Designing a small binder for the Cas4 exonuclease

A single phenylalanine sits on a target helix amid arginines and lysines, the only aromatic side chain in a strongly positive site. The target is the CRISPR-associated exonuclease Cas4 from an Archaeoglobi archaeon, and the binder is a helical miniprotein of 94 residues. All structures and outcomes here come from prediction, and no affinity has been measured.

Target sequence: MRYVRVSDISLYLRCPRILYFVSNGHSLKEKEDKLLRRIFWKEVFSRYPLLPGEIDVSEIIEAILETHPYLSREDLEGFRGLKIPSSEDSSDPYKIDVELHSERLKMSGILDKIVFRDEPTPVILRLSKPPSQGIYRSDRLKLTAYSMLAEERFGRIRRGYVDYAPYGVLREHRIRFVDRKKIIRIRDKIISIYRGKLPPRKEGCSGCEFSELCEVESSLLSDLFF

Starting binder sequence: MSENLKKLMEAMKKLLLSKDEEDEKKYEEFKKAARKYFQEIKGSEELKELAEILEDPEKKEELAKELIEEFESDNLDEAIALLTFLYDIADEYL

Predicted starting complex, target first:
């Protein structure tokens, strides 16, 4: 049985139709500079539990070159002048890239980080500008999905963080039942998509790289009865 | 069964059966009912026994199975998630 990946929950939240096309063998194209930015900030993020201390960008670049031998120094040169927000360092134990699965939930994912303070505390990395207050709804739901997986392995989880690392902003979120319920319903919708059900077009769609496929795949019955 | 427990059970049923996955009103009503009941039984053996059940994953799942049968719900995963959060509330009163 195919487990629902948390990455597919994220893709569903963006657009159920995008998930449908990707599940049927279409590719999403990712710009090279967005991928490099993710690699860089993931390396920075891996160096601290919750709040970064002083971080040497040259050390980050060298570490990336060791783990990504297909990259060159020229590929990473744009990061060399970057100022990384810093604060007082923490010594909490933590793990990164934690592989998680649940047979009961039929879900799986790789959690960016989990910190062990008074209780296990998941942390997800985001590269976007944070909202003025709180966290984005999509980040809230992603964090909830990871929390539901992680608690089966690490015990009770009542909160997590979203780390908007390029902006030096760490946001706490307390896990809510209604978000757990929403994740369970999204999982069921994704299972139906894996089985070939065409989801309706997203309301307020402004278009995407699949716009032509999305128009061809629409049918009167599918749009009326989903 | 106490009146506050009956109200908590009713609030749990309404929240689980809600068609709105993000039903904030029923969620707030559930939290209020849970706190009222746990305040009533604060310091009791009943609260300690409930908390032990909710903390134990196997016993929590068995309770969740009883709840979905009683409420005529079809979603065990949602019932387990509700009991997980119920424990977070109950812990405040231990």
């Amino acid at each position: 049985m195919r487990y629902v990946r948390v990455s597919d929950i994220s893709l569903y939240l963006r657009c159920p139709r995008i998930l449908y096309f990707v599940s049927n063998g279409h590719s999403l194209k990712e710009k090279e500079d967005k991928l490099l930015r993710r690699i860089f900030w993931k390396e920075v993020f891996s160096r601290y539990p919750l709040l970064p201390g002083e971080i040497d960008v040259s050390e980050i670049i060298e570490a990336i070159l060791e783990t990504h031998p297909y990259l060159s120094r020229e590929d990473l040169e744009g990061f060399r002048g970057l100022k990384i927000p810093s604060s007082e360092d923490s010594s909490d134990p933590y793990k990164i890239d934690v592989e998680l699965h649940s047979e009961r939930l039929k879900m799986s994912g790789i959690l960016d980080k989990i910190v062990f303070r008074d209780e296990p505390t998941p942390v997800i990395l985001r590269l976007s500008k944070p909202p003025s207050q709180g966290i984005y709804r999509s980040d809230r739901l992603k964090l909830t999905a990871y929390s539901m997986l992680a608690e089966e392995r690490f015990g009770r989880i009542r909160r997590g963080y979203v780390d908007y690392a390029p902006y030096g902003v760490l946001r706490e979120h307390r896990i809510r039942f209604v978000d757990r319920k929403k994740i369970i319903r999204i999982r069921d919708k994704i299972i139906s998509i894996y089985r070939g059900k065409l989801p309706p077009r997203k309301e307020g769609c402004s278009g995407c790289e699949f716009s032509e496929l999305c128009e061809v795949e629409s049918s009167l019955l599918s749009d009326l009865f989903f | 069964m106490s009146e506050n427990l009956k109200k908590l059970m009713e609030a749990m049923k309404k929240l689980l059966l809600s068609k709105d996955e993000e039903d904030e009103k029923k969620y707030e009503e559930f939290k209020k009912a849970a706190r009222k009941y746990f305040q009533e039984i604060k310091g009791s053996e009943e609260l300690k026994e409930l908390a032990e059940i909710l903390e134990d994953p196997e016993k929590k799942e068995e309770l969740a199975k009883e709840l979905i049968e009683e409420f005529e719900s079809d979603n065990l995963d949602e019932a387990i998630a509700l009991l997980t959060f119920l424990y977070d509330i109950a812990d405040e009163y231990l």

That phenylalanine is the target's F177, and the binder approaches it with its first, second and fifth helices. Every substitution is in the binder, and each variant is compared with the parent, the best design up to that point.

What does D77V do? On the binder's fifth helix, D77 forms salt bridges with the target's R104 and R187 and rests against L105 and I184. Computed binding goes down. Valine touches only I184, and although contacts also shift around the binder's first two helices, the likely cost is the loss of a negative charge between two arginines.

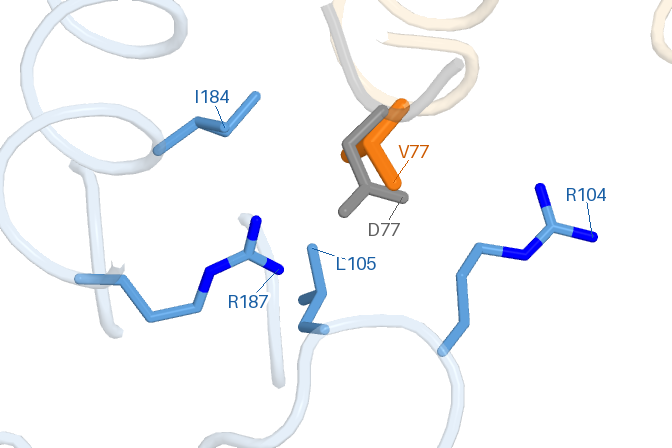
D77V beside the target's R104, L105, I184 and R187, with the old side chain gray, the new one orange and target residues blue. In every panel, a dashed line is a polar contact in that particular model; only those that persist from model to model count as bonds in the text.

How about F85L, farther along the same helix, where the binder's phenylalanine lies against the target's F177? Computed binding drops sharply. Leucine still reaches F177, and the binder's D88 even gains a salt bridge to the target's R158, so the contacts do not explain the fall.

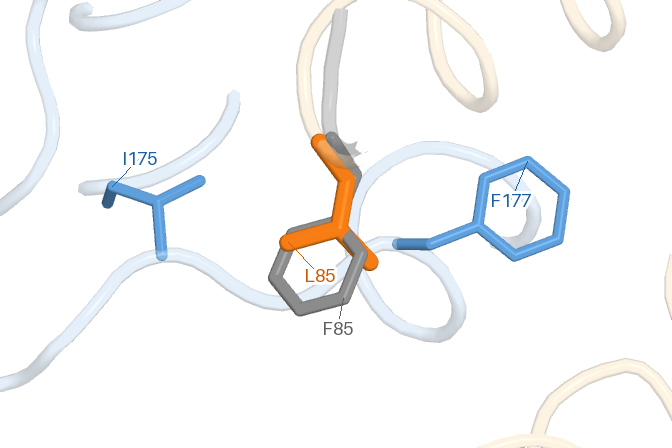
F85L with the target's I175 and F177.

What happens when E21I and E78R arrive together? The binder's E21, on the second helix, pairs with the target's K182 and touches R185, while E78, on the fifth, pairs with R185 and lies against K181 and I184. Computed binding goes far down, and the variant has no reliable predicted placement. Removing two acids and adding an arginine plausibly suits this positive surface poorly, but neither substitution can be singled out.

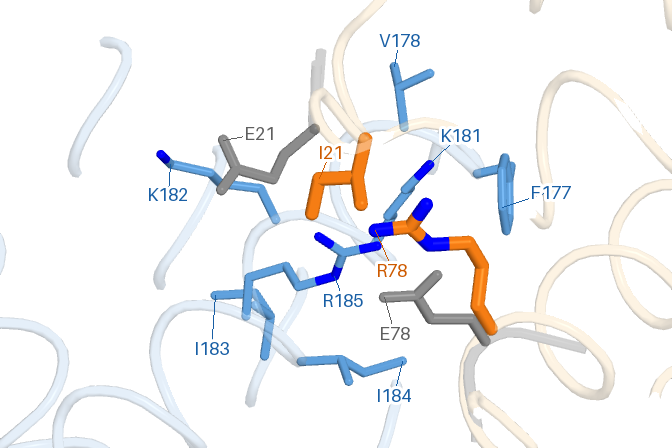
E78R and E21I, laid onto the parent's pose, with the target's F177, V178, K181, K182, I183, I184 and R185.

How does D77P fare, putting proline in place of the aspartate that bridges the target's R104 and R187? Computed binding falls. Like valine, proline keeps only the contact with I184, and the binder's I80 and Y87 also lose their target contacts. Two different replacements now point to the missing carboxylate as the probable cause.

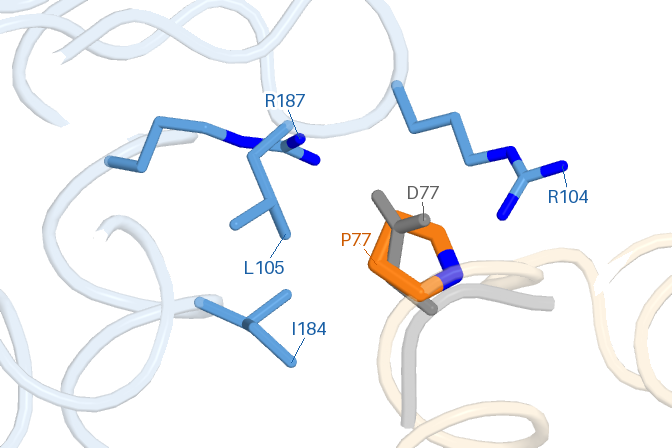
D77P with the target's R104, L105, I184 and R187.

What of Y27R combined with A81I? Y27, on the binder's second helix, covers the target's R176, F177 and V178, and A81, on the fifth, sits against F177 and R180. The result is a large drop in computed binding, with no dependable pose to inspect. Arginine may be repelled by the site and isoleucine may crowd it, though the pair cannot tell us which matters.

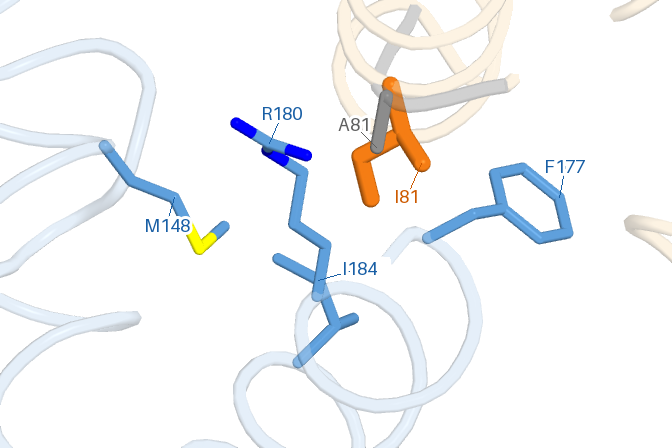
A81I with the target's M148, F177, R180 and I184.

Suppose the only substitution is Y27M: what follows when methionine replaces the ring lying across the target's R176, F177 and V178? Computed binding goes down. Methionine keeps R176 and V178 but misses F177, so it seems to offer less packing with nothing in exchange.

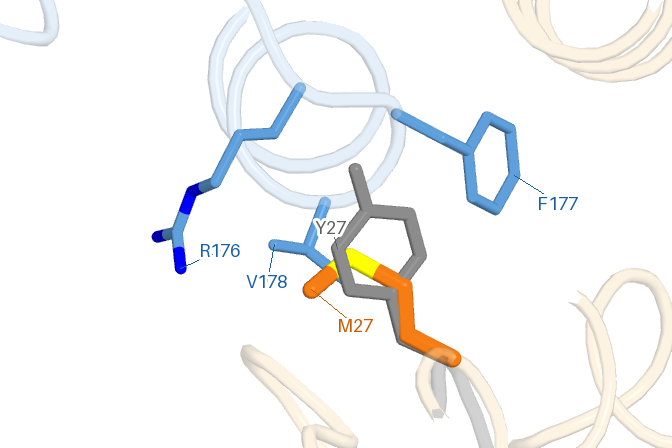
Y27M with the target's R176, F177 and V178.

And Y27E, which puts an acid against those same three target residues? Computed binding goes up, and this variant becomes the parent. Glutamate touches V178 and accepts a hydrogen bond from the backbone of F177. Nearby, the binder's S18 gains hydrogen bonds to the target's K181 and R185, and D20 takes over from E21 in pairing with K182. A backbone hydrogen bond, made by a charge that complements the site, probably more than repays the lost ring.

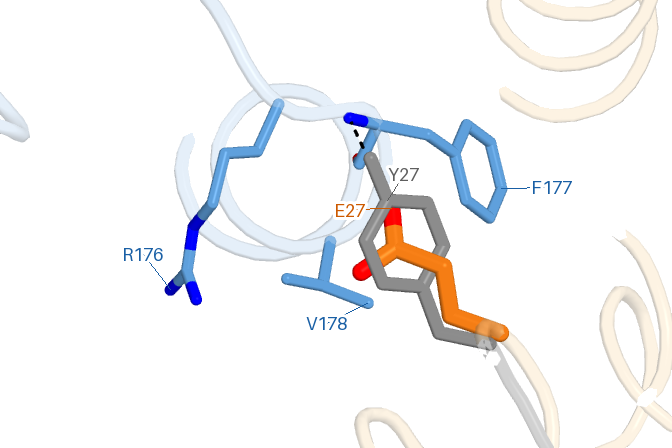
Y27E with the target's R176, F177 and V178.

What does A81V do to this new parent, at the alanine facing the target's F177 and R180? Down goes computed binding. Valine keeps both contacts and adds I184, but the binder's D77 loses touch with the target's L105, and contacts change around the binder's D88 and D91. The branched side chain may nudge the fifth helix out of its seat, which would also fit the earlier variant containing A81I.

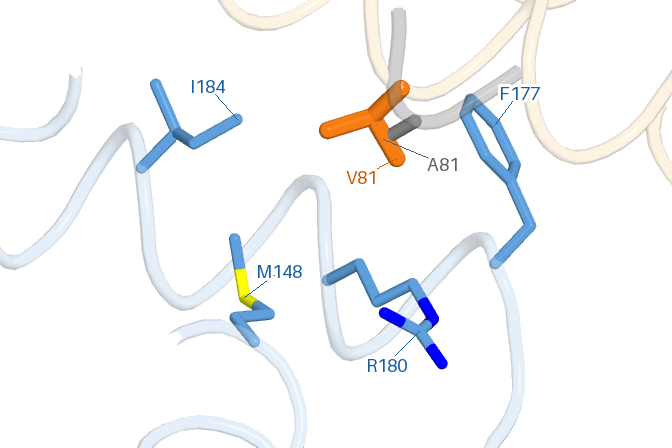
A81V with the target's M148, F177, R180 and I184.

What about L16I, on the binder's first helix, where leucine only grazes the target's K181 and R185? Computed binding holds about level, and the parent stays. The new residue makes a hydrogen bond to K181, but through its backbone, so the choice between these similar side chains appears to matter little.

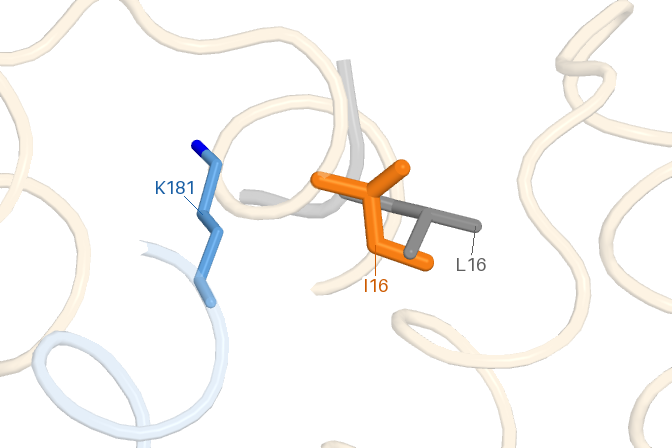
L16I with the target's K181.

Where does L82W lead, given that this fifth-helix leucine presses on the target's F177? Computed binding falls steeply. Tryptophan still touches F177, and the binder even gains hydrogen bonds elsewhere, so the contacts offer no direct explanation. One possibility is that the large ring does not fit the space that leucine fills.

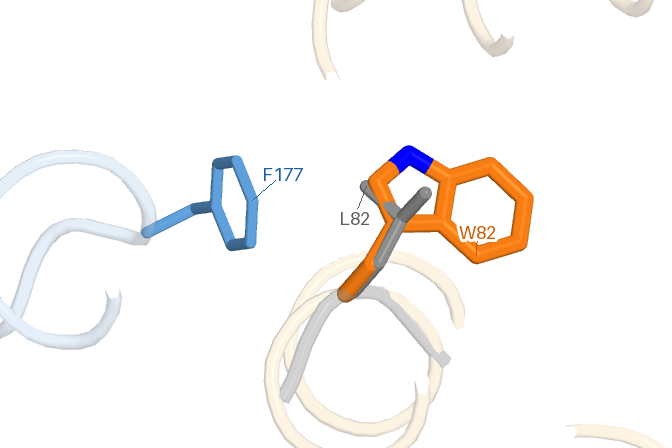
L82W with the target's F177.

What comes of making E78M and F85S together? The binder's E78 pairs with the target's R185 and lies along K181 and I184, while F85 rests on F177. Computed binding rises, and both substitutions pass into the next parent. Methionine keeps the packing on K181 and I184, and serine makes a hydrogen bond to R180. The binder's D23 now pairs with R185, and E27 adds a hydrogen bond to the backbone of the target's V178.

Methionine may suit the greasy surface of an isoleucine and a lysine stem while another acid looks after R185, but the credit belongs to the pair. Notice that, despite the result with F85L, an aromatic ring at binder position 85 is not essential in this setting.

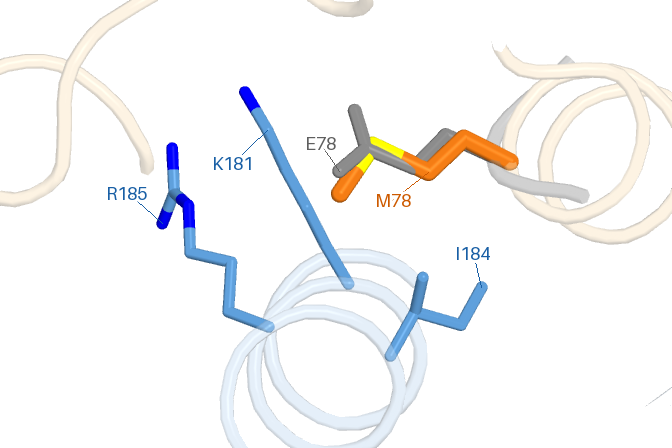
E78M with the target's K181, I184 and R185.

What if L82N puts a small polar group where leucine meets the target's F177? Computed binding goes down a long way. Asparagine merely brushes K181, the binder's L15 leaves F177, and S18 loses its hydrogen bonds to K181. Taken with the tryptophan result, this suggests that the position needs both the hydrophobicity and the size of leucine.

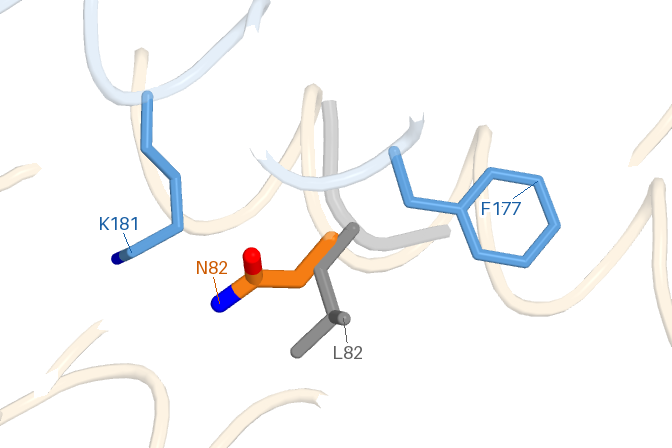
L82N with the target's F177 and K181.

How does E27M compare, replacing the glutamate that hydrogen bonds to the backbone of the target's F177 and V178? Computed binding declines. Methionine retains only the packing on V178. It has now trailed both tyrosine and glutamate, probably because it supplies neither the ring's coverage nor the acid's hydrogen bonds.

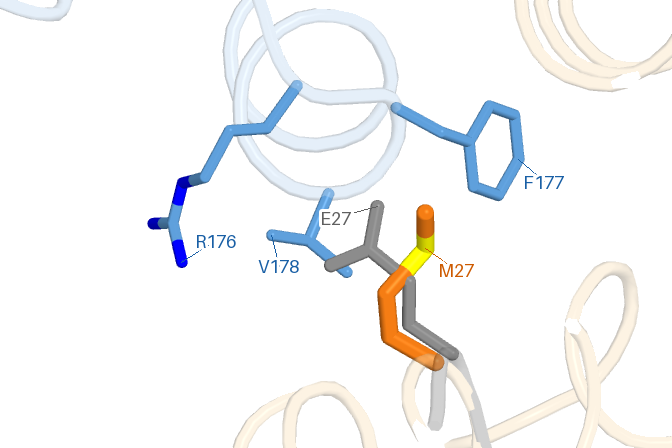
E27M with the target's R176, F177 and V178.

What is the effect of D88N, late in the fifth helix, where aspartate pairs with the target's R156 and touches R158? Computed binding is essentially unchanged, and the substitution is not kept. Asparagine stays against R158, but the salt bridge disappears, as does the hydrogen bond from the binder's S85 to the target's R180. Perhaps the binder's D91, which pairs with both R156 and R158, supplies enough charge here.

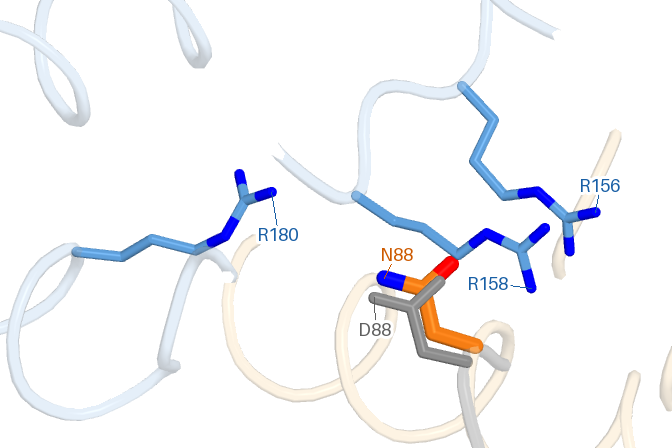
D88N with the target's R156, R158 and R180.

And E69K, a charge reversal on the binder's fourth helix, where glutamate has no lasting contact with the target? Computed binding stays about where it is, so the parent remains. Lysine finds no steady partner either, suggesting that charge matters mainly where it meets the site.

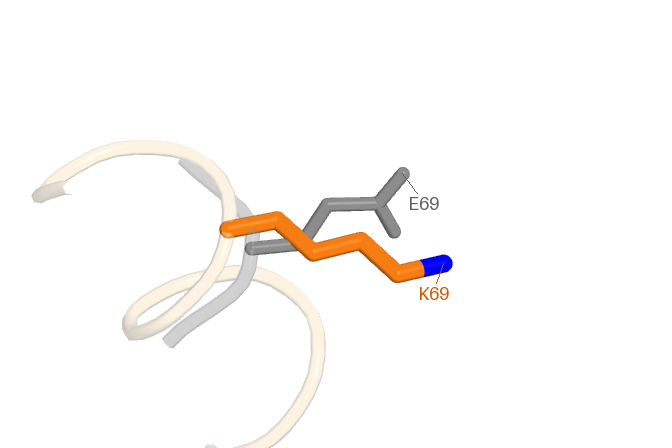
E69K, with no target residue close enough to be drawn.

The best design overall carries Y27E, E78M and F85S. Its computed binding is far above that of the start, and its interface is predicted with confidence.

Final binder sequence: MSENLKKLMEAMKKLLLSKDEEDEKKEEEFKKAARKYFQEIKGSEELKELAEILEDPEKKEELAKELIEEFESDNLDMAIALLTSLYDIADEYL

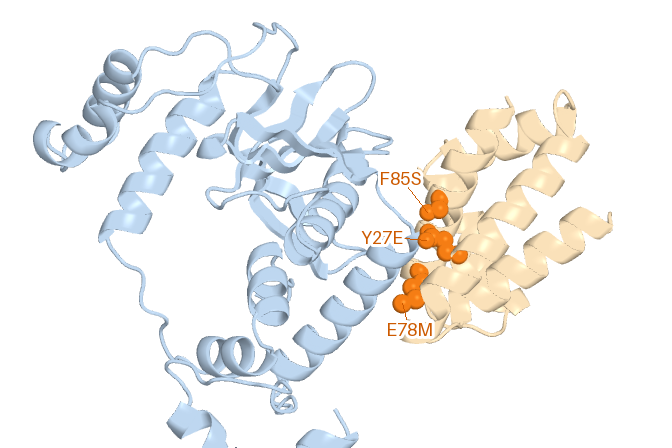
The final complex, with the target pale blue, the binder pale orange and the side chains that differ from the start as orange spheres.

So what does this target want from a binder? The predictions favor a closely fitted hydrophobic patch around the target's F177, with a small alanine at binder position 81 and leucine at 82, joined by the untested L15. Around that patch they favor well-placed acids: aspartate at 77 between the target's R104 and R187, and glutamate at 27 against the backbone of F177 and V178. Methionine at 78 and serine at 85 are favored as a pair, while binder positions 16, 69 and 88 tolerate the one substitution tried at each.

The predictions argue against removing the acid at 77, enlarging 81, making 82 bulky or polar, and placing methionine at 27 or leucine at 85. Arginine facing this positive site also looks unpromising, though it appears only alongside other substitutions.